User: A phenylalanine sits on one helix of my target, a phage tail tube assembly chaperone, where several side chains of a 74-residue minibinder gather around it.

Target: MEKIKVDASLFGIKQPIAVKPTVRVTYKLNQLMKQALEASLVTDDTPIDDNDAQGKFVEAIDQETEFINGAIKFIAQLLHIDEDRIWDNATEEEIGAYLSYLRSRMSGISEKEAQEALKATDESPKSVAEKSAKESGNSNKK

Starting binder: DKKLRKKREEFRKAAEAFLDAGEVLDDSIKNRDSEPAIKKAQLDFANGFGDFWSAYLELLREFPAYLIKRYFNN

How do the two fit together?

Expert: That is target F57, met by binder L60, F63, P64 and L67 on helix 2. Earlier in that helix, F49, F52 and W53 surround target A36, while binder helix 1 reaches target L37, D44 and I48. All structures and outcomes here are computed, with nothing measured experimentally.

User: Compared with the start, does R8Q+A17G+Y56T+F63L improve binding?

Expert: No, predicted binding declines. Binder R8 hydrogen-bonds to the backbone of target T43, D44 and T46, whereas Q8 keeps only the T46 bond. T56 loses tyrosine's packing against target S40, L63 still meets target F57, and position 17 has no steady contact either way. No single swap can be blamed.

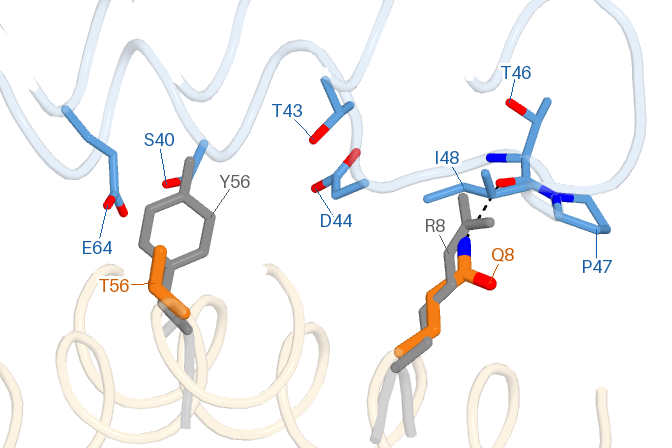
R8Q and Y56T near target S40, T43, D44 and T46, with old side chains gray, new ones orange and target residues blue. The close-ups each come from a single predicted structure, whose polar contacts are dashed; the text goes by what most predictions agree on, which may be fewer bonds.

User: Does R8L+F18M make it bind better?

Expert: No, it is predicted to bind worse. Leucine cannot make R8's side-chain hydrogen bonds, and M18 replaces a ring lying against target M33 and L37. Either might matter, but the variant cannot be placed reliably on the target.

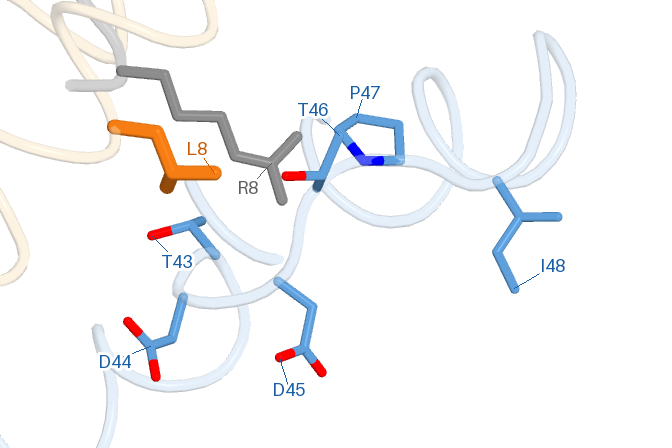
R8L near target T43, D44, T46 and I48.

User: Does F52V strengthen or weaken the complex?

Expert: It weakens the modelled complex. Binder F52 spans target A36, L37 and S40. Valine is probably too short to cover that patch, though its placement is too uncertain to tell.

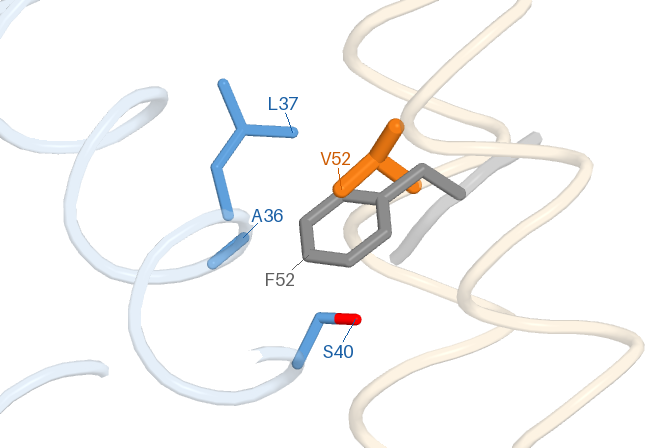
F52V beside target A36, L37 and S40.

User: How does Q42N+F63Y alter the interaction?

Expert: The predicted interaction is enhanced. Binder Q42 only rests against target S107, while the shorter N42 also hydrogen-bonds to it and to target R103. Y63 keeps a ring against target F57 and reaches T43 too. Either swap may help, and both enter the best design so far.

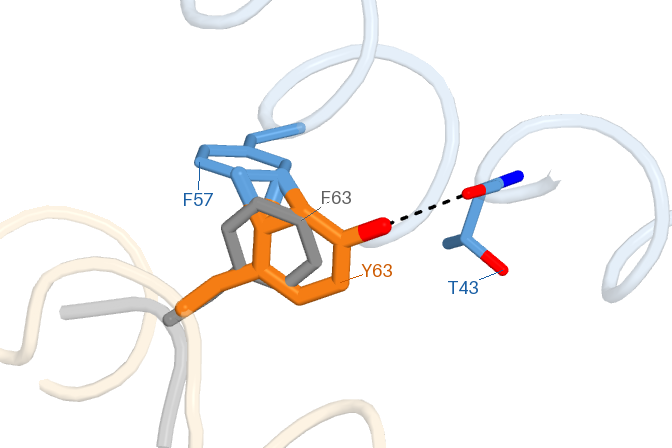
F63Y beside target T43 and F57.

User: Would N42S+F49L mature affinity?

Expert: No, it sharply erodes predicted affinity. Binder S42 gives up both hydrogen bonds and touches target I109 instead. L49 keeps target M33 and L99 but trades A36 and G96 for L29, and the binder shifts. The ring may help seat helix 2, although the two effects cannot be separated.

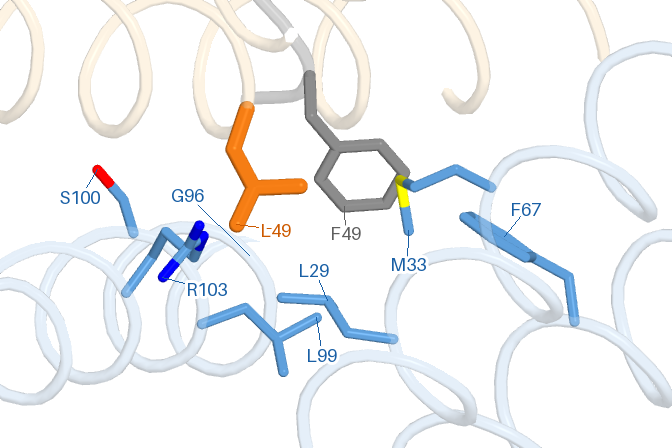
F49L among target L29, M33, G96 and L99.

User: What should F52T do to complex formation?

Expert: Complex formation is predicted to be strongly disfavoured. Binder T52 only grazes target L37, abandoning A36 and S40, and binder L19 also loses target L37. New contacts elsewhere do not compensate. As with valine, a short, branched side chain seems unable to fill this space.

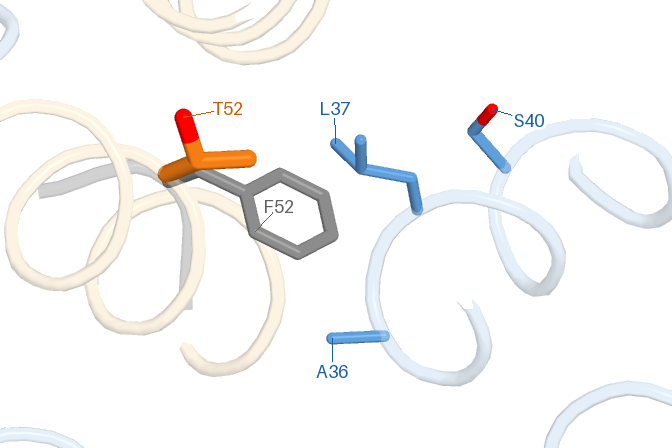
F52T beside target A36, L37 and S40.

User: Does N47T improve on the best design so far?

Expert: Yes, predicted binding improves, and T47 is kept. Binder N47 brushes target S100 and A117, and threonine adds only a faint touch on target T121. These contacts do not explain the gain.

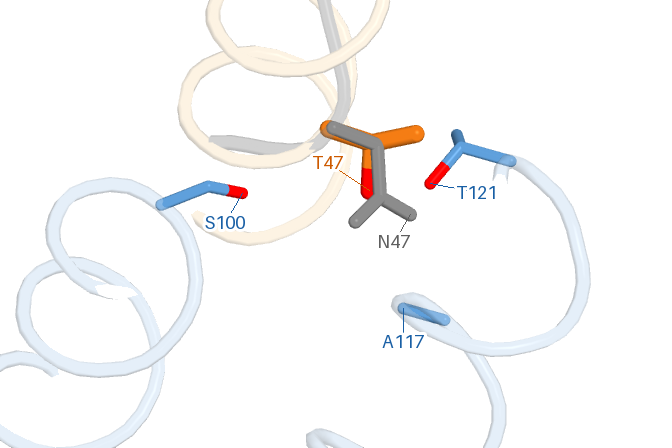
N47T near target S100, A117 and T121.

User: Does K39Y+R70Y make it bind better?

Expert: No, predicted binding stays about the same, so neither is kept. Binder Y39 exchanges lysine's salt bridge with target E113 for hydrogen bonds to E113 and the target S110 backbone. Y70 leans on target D50, which arginine only skims. The trades may simply cancel.

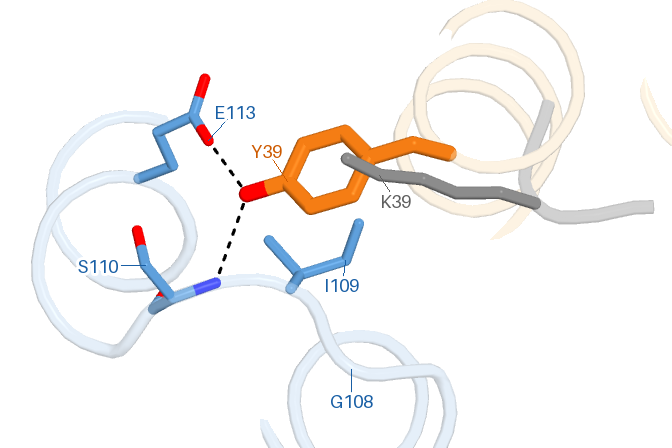
K39Y near target I109, S110 and E113.

User: Does R8Q+Y56T strengthen or weaken the complex?

Expert: It is predicted to weaken it. Binder Q8 loses arginine's hydrogen bond to the target D44 backbone. T56 hydrogen-bonds to target S40 but forfeits the ring's packing against S40 and T43. Shorter reach is a plausible cost at both positions.

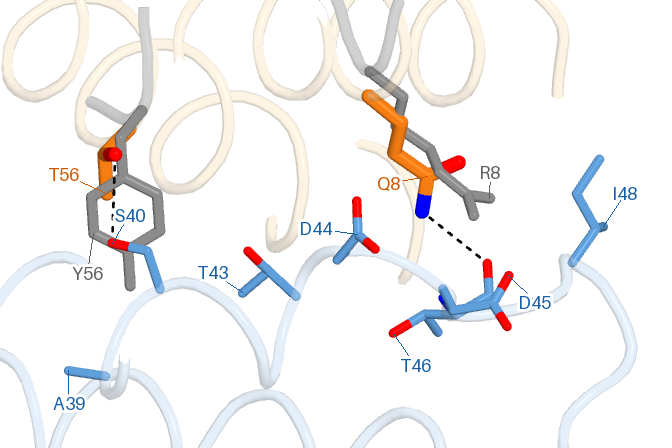
R8Q and Y56T near target S40, T43 and D44.

User: How does F11K+G50A+F52M+L59F alter the interaction?

Expert: The computed interaction is enhanced, and all four carry forward. Where binder F11 rests against target S40, K11 hydrogen-bonds to its backbone and forms a salt bridge with target D44. M52, long and nonpolar, retains target A36 and L37. F59 sits more fully against target T43, while A50 makes only glancing contact. The charge pair looks useful, but the credit belongs to the group.

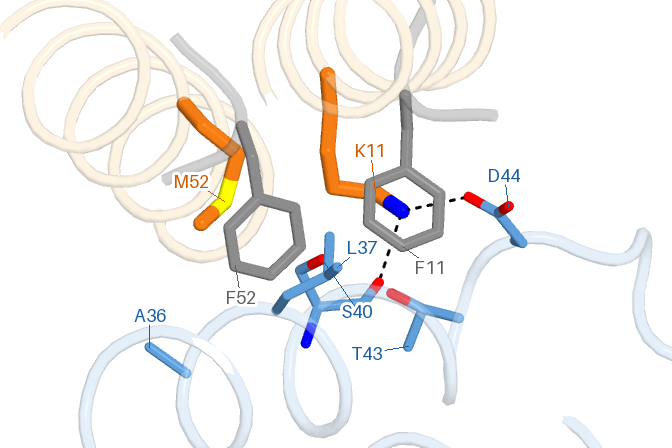
F52M and F11K near target A36, L37, S40 and D44.

User: Would N42D+L67V count as affinity-maturing?

Expert: No, it erodes predicted affinity. Binder D42 keeps the hydrogen bond to target S107 and forms a salt bridge with target R103. However, V67 loses leucine's contacts with target A53, Q54 and F57, which may outweigh any benefit from the charge.

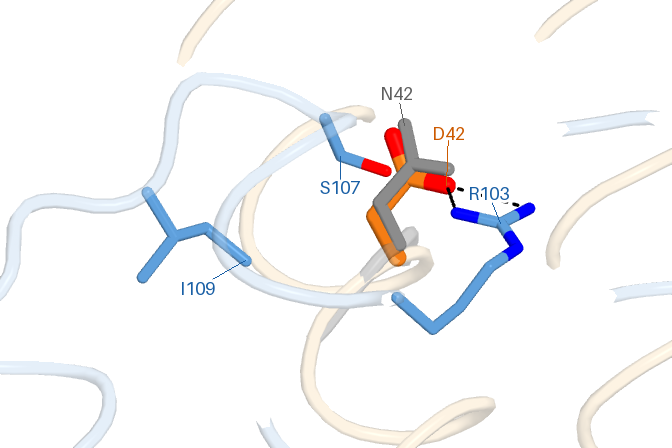
N42D beside target R103 and S107.

User: What should K39L do to complex formation?

Expert: It is predicted to leave it essentially unaffected, and K39 stays. Binder L39 settles against target G108 and I109, which lysine only brushes here, but binder N42 loses its hydrogen bond to target S107.

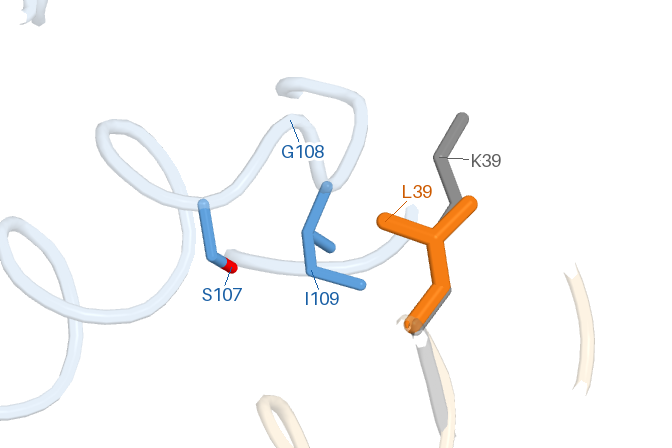
K39L near target S107, G108 and I109.

User: Does R8Q+E9A+K13A+Y56T improve on the best design so far?

Expert: No, predicted binding is on a par, and nothing is adopted. Binder R8 here only lies against target D44, while Q8 bonds to the backbone of target T43 and T46. T56 loses target A39 but hydrogen-bonds to S40. Binder positions 9 and 13 have no steady contact before or after. Perhaps K11 now cushions the previously costly R8Q+Y56T, though the alanines could also contribute.

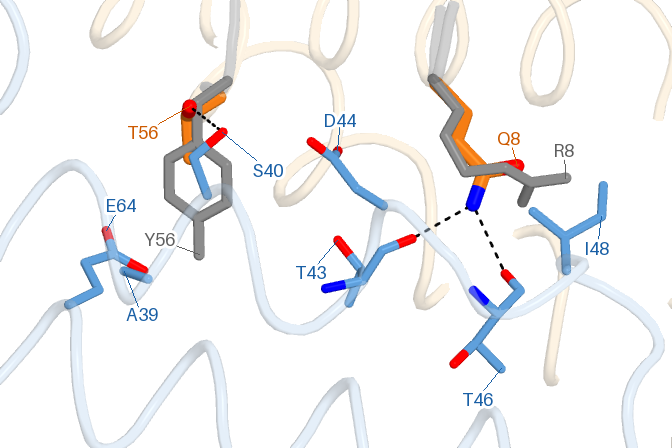
R8Q and Y56T near target A39, S40, T43 and T46.

User: Does A17T+F49Y make it bind better?

Expert: No, it is expected to bind worse. Binder Y49 loses target F67 and picks up S100, while binder W53 loses target E64. Position 17 still makes no steady contact, so the likelier cause is a hydroxyl entering a largely nonpolar pocket.

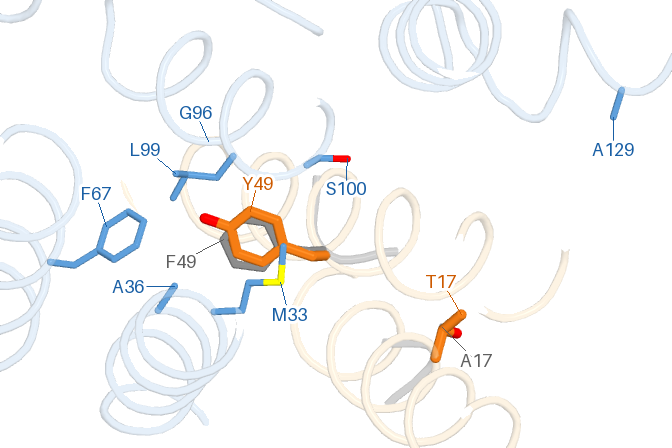
F49Y and A17T, with target M33, F67, L99 and S100.

User: Does R12Q+Y56S+Y63L+P64G strengthen or weaken the complex?

Expert: It strengthens the modelled complex, and all four join the best design so far. Binder Q12 loses the salt bridge to target D44, S56 keeps only target S40, L63 keeps only target F57, and G64 largely withdraws from F57. Those reductions do not explain the gain. A resettling of helix 1 might: binder L4 now meets target I48, R8 bonds to the target T46 backbone, and K11 presses against target S40.

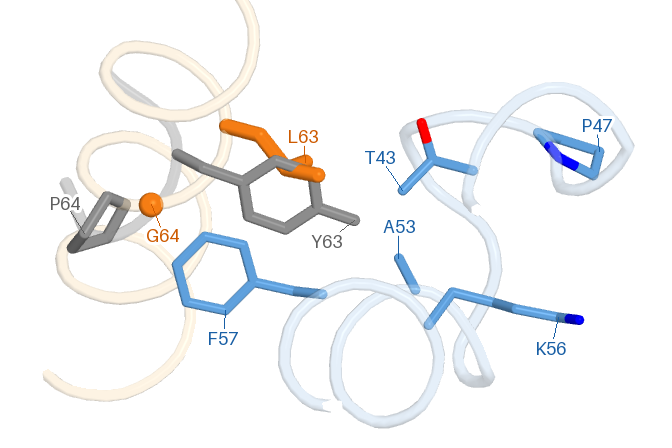
Y63L and P64G near target T43, A53 and F57.

User: How does L60P alter the interaction?

Expert: The predicted interaction is greatly diminished. Binder L60 covers target F57, A60 and I61, but proline reaches only F57. Proline also lacks the backbone NH used in helical hydrogen bonds, so it may distort helix 2.

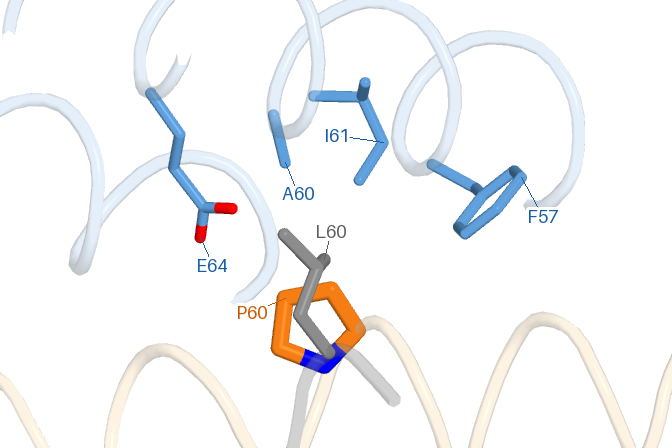
L60P beside target F57, A60 and I61.

User: Would K11F+N42H+S56Y+F59Y mature affinity?

Expert: No, predicted affinity stays about flat, and none is kept. Binder F11 trades lysine's polar bonds for added packing against target L41. H42 preserves the hydrogen bonds to target R103 and S107, Y56 still meets target S40, and Y59 bonds to target T43. Losses elsewhere, including binder F49's contact with target F67, may offset the gains.

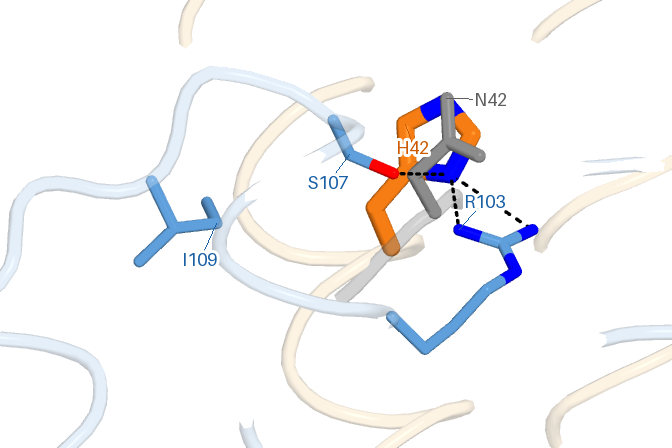
N42H beside target R103 and S107.

User: Which design is best overall?

Expert: The one carrying F11K+R12Q+Q42N+N47T+G50A+F52M+Y56S+L59F+F63L+P64G relative to the start. It is predicted to bind far better, with a confidently modelled interface.

Final binder: DKKLRKKREEKQKAAEAFLDAGEVLDDSIKNRDSEPAIKKANLDFATGFADMWSASLEFLRELGAYLIKRYFNN

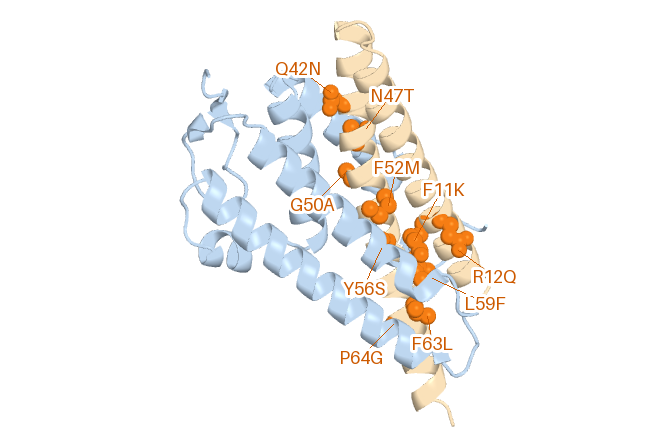
The final complex, with the target pale blue, the binder pale orange and side chains that differ from the start as orange spheres.

User: What does this target want from a binder?

Expert: The predictions favour a nonpolar face along binder helix 2. That means phenylalanine at 49 against target M33, F67 and L99, a large side chain such as methionine or phenylalanine at 52 over target L37, and leucines at 60 and 67 around target F57. Binder F45 and W53 also pack broadly, though no variant tests them, while positions 39, 56 and 63 accept quite different side chains.

Around that face, they favour polar partners: binder R8 for the backbone of target T43, D44 and T46, K11 for the charge of target D44, and a hydrogen-bonding residue such as N42 for target R103 and S107. These preferences, like those at 49 and 67, are inferred from combined swaps, whereas T47 helps on its own.

They disfavour short, branched residues at binder position 52 and proline at 60, and probably also leucine or tyrosine at 49 and valine at 67.